# Fitting a minibinder to a DUF1922 protein

How does a small helical binder cover a surface where greasy side chains sit among charges and backbone groups? Burying the first is favorable, but the others need new partners when they give up water. That was the problem posed by a DUF1922 domain-containing protein from Methanomicrobiales.

Our target: MNSCTYYTYIVYLIIRCPGCLSFTYVDKYQKWKLCPVCSETINPGKVQVYLDVETPSEAEIITRQLQKYLKEKRKKDLDEEEIQQIREEYAGWVRSHPPV

Our starting binder, 83 residues long: MSVVEELAEIIMEYMGMEEEEAVKVAKVLVKKGITKEAVKIAKELFKEYEERGEMDDENLGEVYKEVIKEALEEGKKLGEEDS

Predicted structure:
Amino acid sequence: MNSCTYYTYIVYLIIRCPGCLSFTYVDKYQKWKLCPVCSETINPGKVQVYLDVETPSEAEIITRQLQKYLKEKRKKDLDEEEIQQIREEYAGWVRSHPPV
Amino acid sequence: MSVVEELAEIIMEYMGMEEEEAVKVAKVLVKKGITKEAVKIAKELFKEYEERGEMDDENLGEVYKEVIKEALEEGKKLGEEDS
């Protein structure tokens, strides 16, 4: 008999608030997010998704790093190349399994 | 109980946000003019949506958006004395 276990994967989407431009994150399956900086309602389906991450701890770290990066480089947003590079770097980081 | 604490509890209860984020959102809403009376209105509205069976996962964001909109409009009515 096949054991069919149905798991909902918890994935967090890195997004930007369109009202205040702060990076934040939201559960992938939610249809809304409240920005903790400006309290505006964000529709995750209508904003750029920068990255999918596996944990809220990673999401918090990455949102802070992205915000810091833009500030330090005096950039207004990430371009498409930067977004794809971040996705590749995260994927590589997640798959980094040092040998025992 | 403070206005921030009451509002944060409502956000946690109906939206499932963790306390830390709920408190941050509540603080911003209070700065934008959410009053103790508006918090009571927000709670009543959430209860009405829940009683009508309109608090499913896909509707939560829209319900919350409408509730906050109504709560802010009540605070705005108080500010009309300046115009």

Every structure and every shift in binding came from computation, and none was checked by experiment. Each mutant was made from, and compared with, the working design, the best one so far. Residues belong to the binder unless marked as the target's.

## G61→Q

We began in helix 4, where G61 only grazed target W32 and T41. With glutamine, predicted affinity fell sharply. No reliable binding pose emerged, perhaps because the added side chain crowded the target.

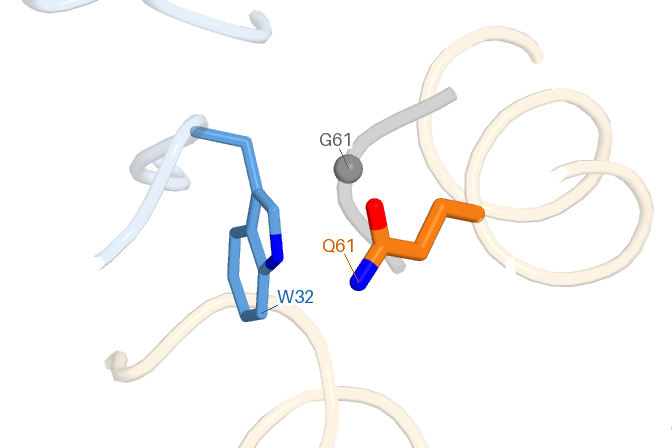
G61→Q overlaid on the earlier pose, with the old residue gray, the new one orange and target W32 blue. Here and below, any dashes link polar atoms that lie close in one sampled model; the text follows the consensus of the predictions, so the two can differ.

## G61→W

The same glycine, beside target W32 and T41, next became tryptophan. This mutant came out far behind in the prediction. It could not be placed with confidence, again suggesting limited room.

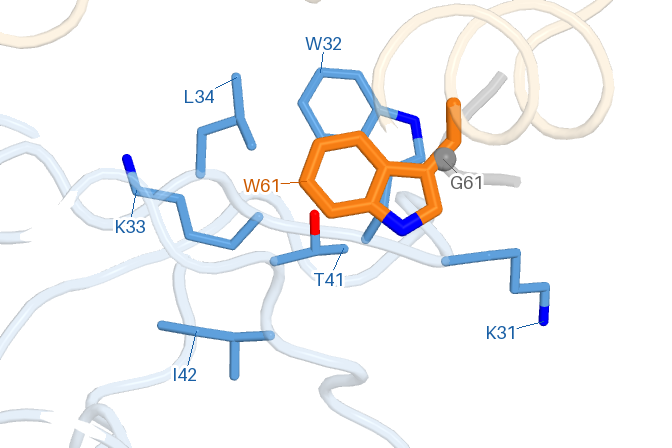
G61→W overlaid on the earlier pose, near target W32, L34 and T41.

## Y14→K, G61→A and K65→E

Y14 in helix 1 had no steady target partner, G61 skimmed target W32 and T41, and K65 in helix 4 rested against that threonine. Changing all three lowered predicted affinity greatly. There was no dependable pose, and we cannot single out one mutation as the cause.

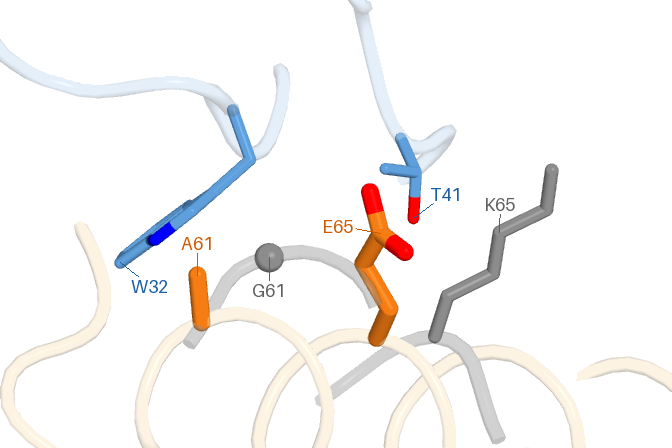
G61→A and K65→E overlaid on the earlier pose, with target W32 and T41.

## M17→E

M17, in the loop after helix 1, lay against target L34. Glutamate came out ahead in the prediction and entered the working design. It kept that packing while hydrogen-bonding to target Q30 and the backbone of target L34. Its carbon stem probably did methionine's job while its carboxylate satisfied nearby polar groups.

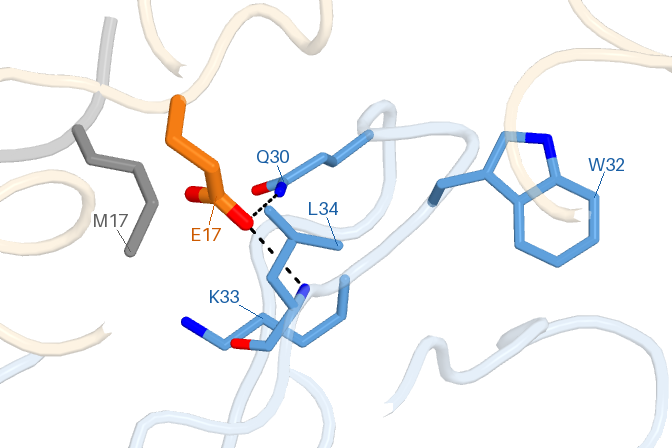
M17→E with target Q30, K33 and L34.

## E17→W and K24→V

E17 held those hydrogen bonds to target Q30 and L34, while K24 in helix 2 leaned on target P36. Predicted affinity fell steeply for the double mutant, and no convincing complex formed. Tryptophan cannot accept hydrogen bonds as a carboxylate does, which may have mattered, though valine could share the blame.

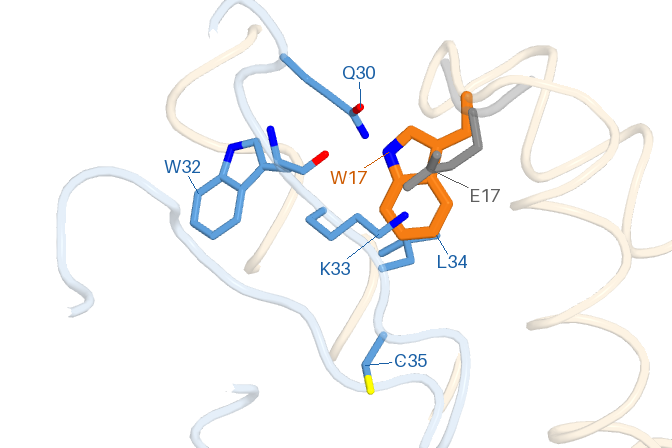
E17→W overlaid on the earlier pose, near target Q30, K33 and L34.

## E21→Q and E44→R

E21 in helix 2 formed a salt bridge with target K33, whereas E44 in helix 3 had no lasting target contact. Predicted affinity rose, and both mutations were carried forward. Q21 hydrogen-bonded to target Y25, K33 and E60, and E17 took over the bridge to target K33. An amide both donates and accepts hydrogen bonds, which plausibly suited a spot between opposite charges. R44 found no steady partner, but its contribution was not tested separately.

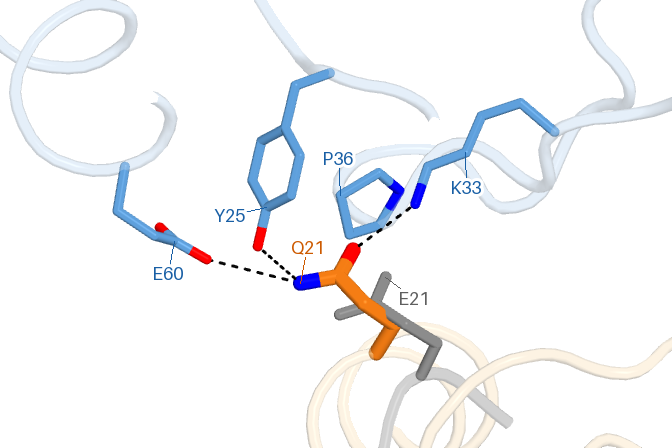
E21→Q with target Y25, K33 and E60.

## G61→L and Y64→L

Back in helix 4, G61 brushed target W32 and T41, and Y64 packed against target T41. The two leucines left the mutant far behind in the prediction. Its pose was uncertain, and crowding at 61, loss of the ring at 64, or both could have been responsible.

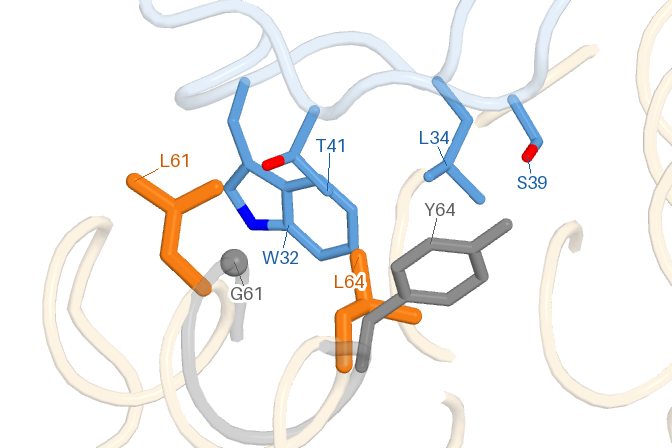
G61→L and Y64→L with target W32, L34 and T41.

## Y64→D

Here Y64, resting on target T41, was changed alone. The result was a large fall in predicted affinity, with no trustworthy pose. A short, charged side chain was probably a poor substitute for a broad packing surface.

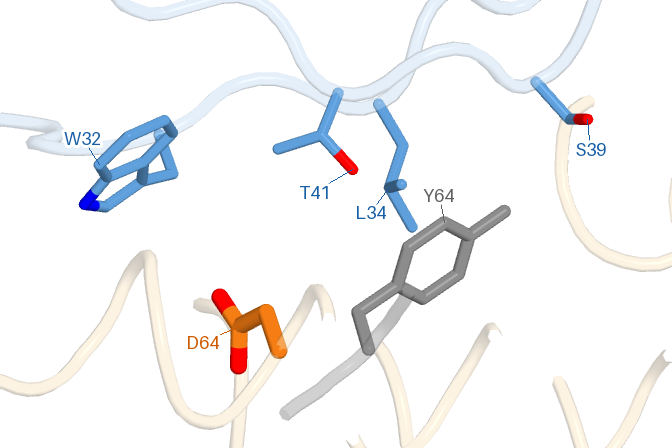
Y64→D with target L34, S39 and T41.

## M15→F, E18→L and I34→M

M15 in helix 1 now lay against target L34. Of the two loop residues, E18 scarcely reached target Y12 and I34 had no regular target contact. Together the mutations came out ahead in the prediction, and all three joined the working design.

F15 packed against target W32 and L34, and L18 against target P56, while M34 stayed unengaged. I11 also gained packing on target L34 as E17 lost it, and Q21 met target P36. Broader hydrophobic coverage was a likely reason for the gain, though we cannot divide the credit.

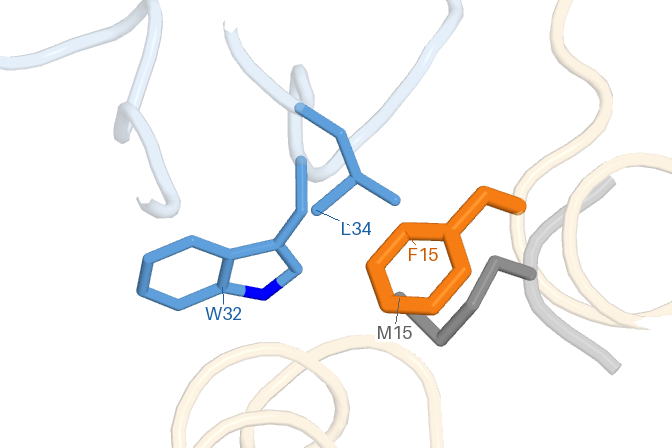
M15→F with target W32 and L34.

## G61→M

G61 still made only glancing contact with target W32 and T41. With methionine, predicted affinity fell. M61 packed on both residues, and D57 gained a salt bridge to target K31, but I11 lost target L34 and F15 lost target W32. Making room for a side chain here apparently cost helix 1 some of its packing.

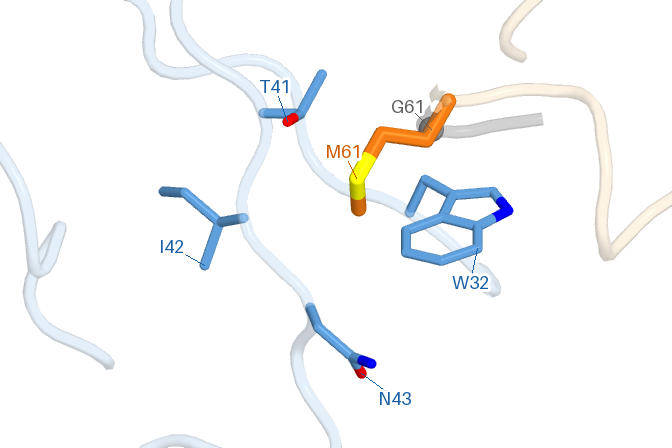
G61→M with target W32 and T41.

## L60→A

Next door in helix 4, L60 touched target W32 only lightly. Alanine came out about level in the prediction and was not kept. The light touch persisted, and F15 gained a backbone hydrogen bond to target Q30. Leucine's extra bulk seemed to contribute little.

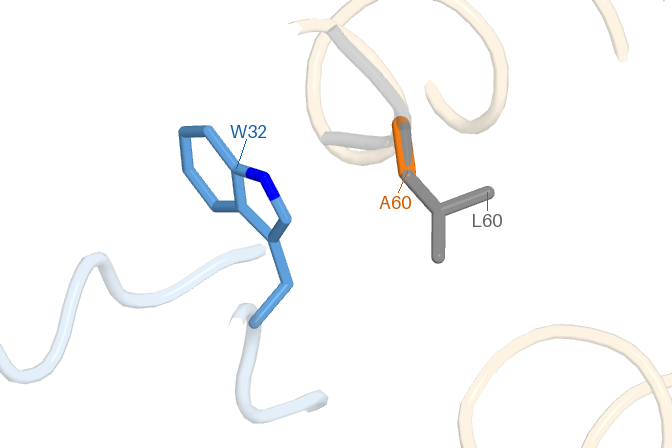
L60→A with target W32.

## Q21→N

Q21 hydrogen-bonded to target Y25, K33 and E60 and packed against target Y25 and P36. Shortening it by one carbon sent predicted affinity far down. N21 kept target K33 and P36 and bonded to the backbone of target L34, but missed target Y25 and E60. The salt bridge from K24 to target E60 also went, as did the packing of V25 on target P36 and K65 on target T41. The amide's reach apparently mattered.

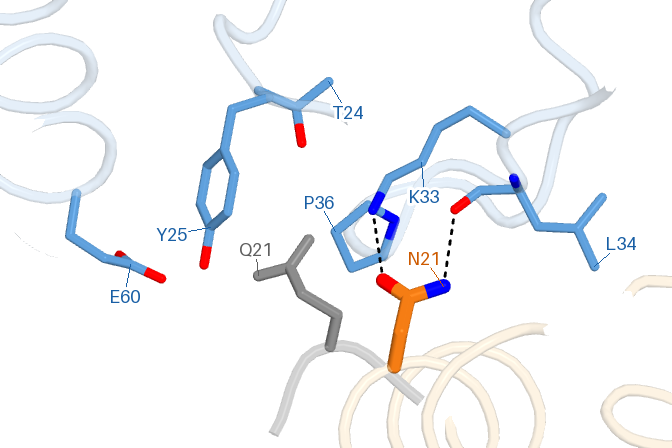
Q21→N with target Y25, K33, L34 and E60.

## Y64→F

By now Y64 lay against target L34 and T41 and hydrogen-bonded to the backbone of target S39. Removing its hydroxyl left predicted affinity essentially unchanged, and tyrosine stayed. F64 retained only target L34. K65 left target T41 for a salt bridge with target E40, while K32 lost its own bridge there. Set beside the aspartate mutant, this suggested that the ring mattered more than the hydroxyl.

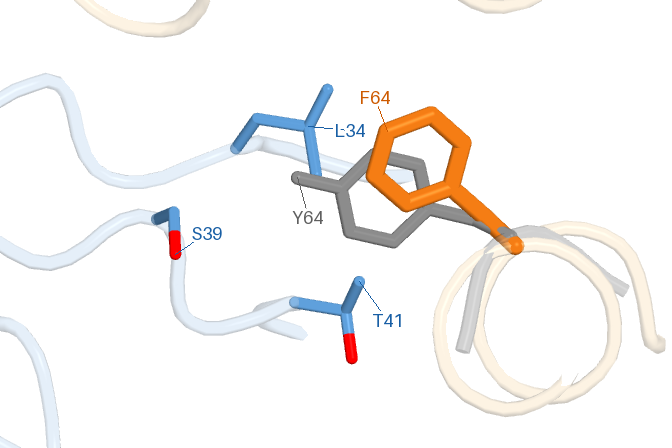
Y64→F with target L34, S39 and T41.

## V25→W, K32→S and D57→W

In helix 2, V25 nestled against target L34, P36 and S39, while K32 bonded to target S39, E40 and the C38 backbone. D57 in helix 4 touched target K31 and made a backbone hydrogen bond to target W32. The triple mutant finished far behind in the prediction. Without a credible pose, we can only suspect excess bulk and the loss of lysine's polar contacts.

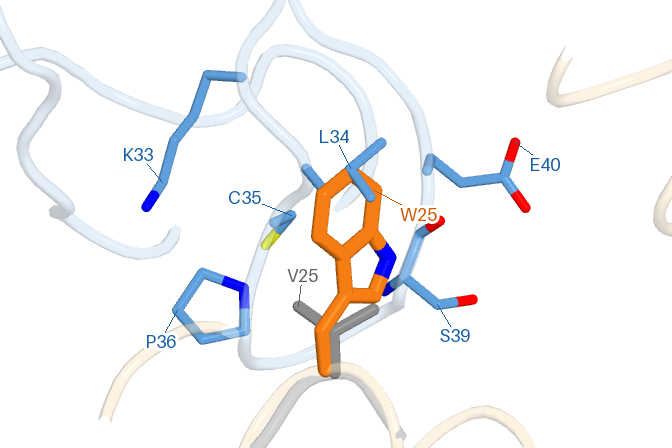
V25→W overlaid on the earlier pose, near target L34, P36 and S39.

## Q21→K and E58→M

Q21 linked target Y25, K33 and E60, whereas E58 in helix 4 just grazed target W32. Predicted affinity fell heavily. K21 packed on target Y25 and formed a salt bridge with target E60, but glutamine's hydrogen bonds were gone, and M58 remained marginal. L18 lost target P56, and K24 and K32 lost their bridges to target E60 and E40, respectively. The new charge pair probably could not repay those losses.

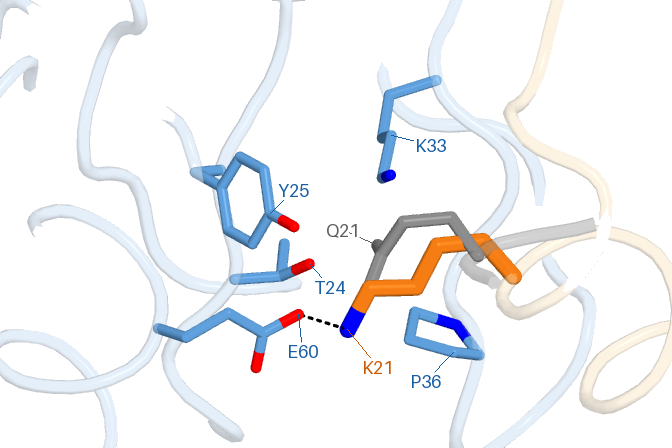
Q21→K with target Y25, K33 and E60.

## F15→L, Q21→W and V28→I

F15 covered target W32 and L34, Q21 bonded to target Y25, K33 and E60, and V28 in helix 2 sat against target V37, C38 and S39. The prediction put this mutant far behind. No pose was secure enough to explain why, although losing glutamine's network was one candidate.

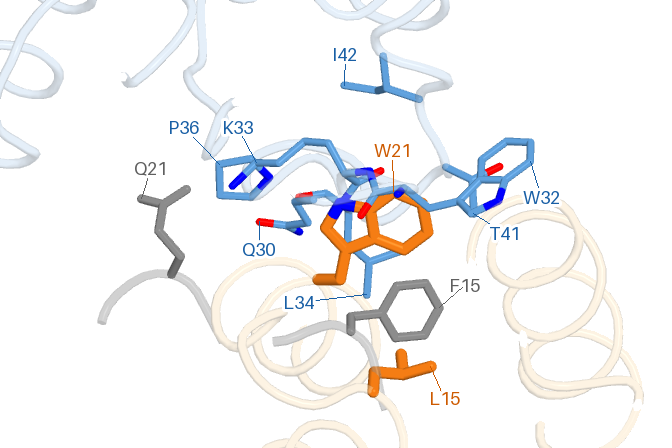
F15→L and Q21→W overlaid on the earlier pose, with target W32, K33, L34 and P36.

## E17→A and D57→A

E17 engaged target Q30, K33 and the L34 backbone, while D57 met target K31 and W32. Trimming both brought a steep fall in predicted affinity. A17 had no steady contact, and A57 hardly reached target K31. Q21 also lost its hydrogen bond to target Y25, and K24 its bridge to target E60, so one or both acids may have helped seat helix 2.

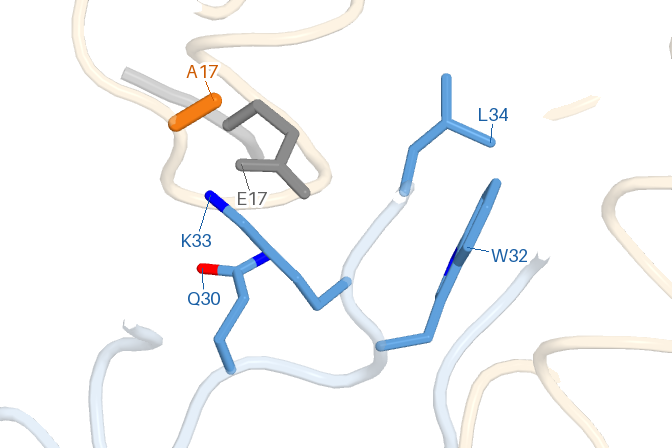
E17→A with target Q30, K33 and L34.

## I11→M, E20→K and K32→H

I11 in helix 1 packed against target L34, E20 in helix 2 sat near the like-charged target E60, and K32 bonded to target C38, S39 and E40. This combination came out far behind in the prediction. None of the new residues held a target contact, Q21 lost its hydrogen bond to target Y25, and K65 left target T41. Any relief of repulsion was presumably outweighed.

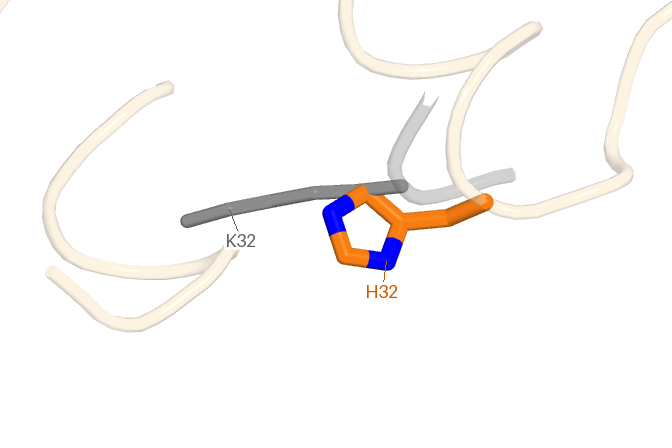
K32→H with the old binder overlaid on the new pose and no target residue near enough to draw.

## E20→A and Q21→W

E20 lay near the negative charge of target E60, and Q21 hydrogen-bonded to target Y25, K33 and E60. With both replaced, predicted affinity fell by a wide margin. A20 had no steady partner, while W21 packed on target Y25, K33 and P36 and bonded to the target's L34 backbone. Yet L18 lost target P56, K24 its bridge to target E60, and V25 its packing on target P36. The large ring may have made its contacts at its neighbors' expense.

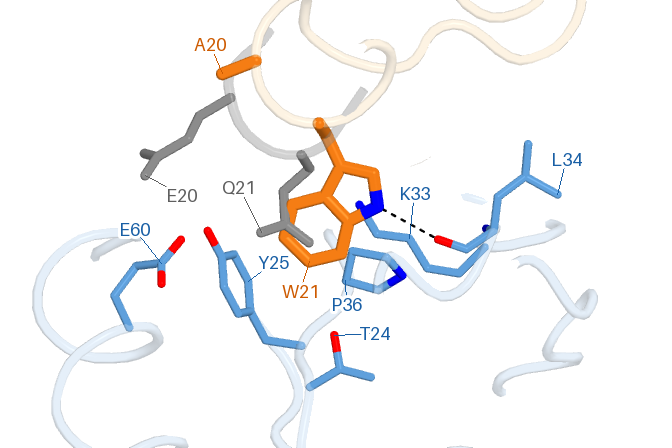
E20→A and Q21→W with target Y25, K33, P36 and E60.

## M15→F, M17→E, E18→L, E21→Q, I34→M and E44→R together

The best design carried these six mutations and came out far ahead of the start in the prediction, with a confidently modelled interface.

Its sequence: MSVVEELAEIIMEYFGELEEQAVKVAKVLVKKGMTKEAVKIAKRLFKEYEERGEMDDENLGEVYKEVIKEALEEGKKLGEEDS

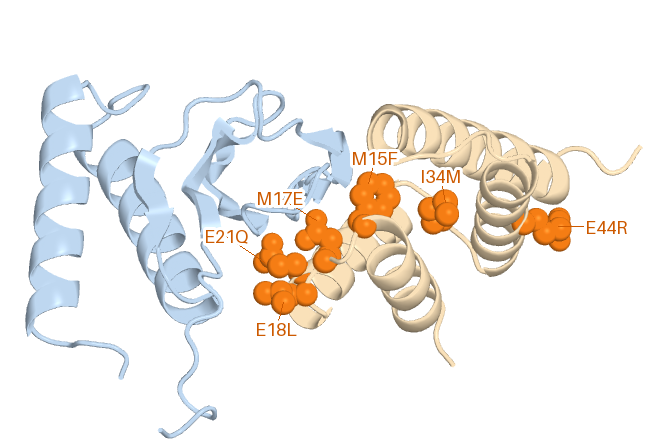
The final complex, with the target pale blue, the binder pale orange and the side chains changed from the start as orange spheres.

So what did this target want? The predictions favored hydrophobic cover: I11 and F15 over target L34, F15 on target W32, L18 on target P56, and V25 and V28 along the target's stretch from L34 to S39. At binder position 64, either tyrosine or phenylalanine served.

They also favored polar groups with suitable reach: glutamate at 17 for target Q30, K33 and the L34 backbone, and glutamine at 21 for target Y25, K33 and E60. K24 and K32 supplied salt bridges to target E60 and E40, and D57 met target K31 and W32, though none of these three was mutated alone.

Finally, the predictions favored keeping glycine at 61, avoiding aspartate at 64, and avoiding shorter, charged or bulkier replacements for Q21, even ones that made new contacts of their own.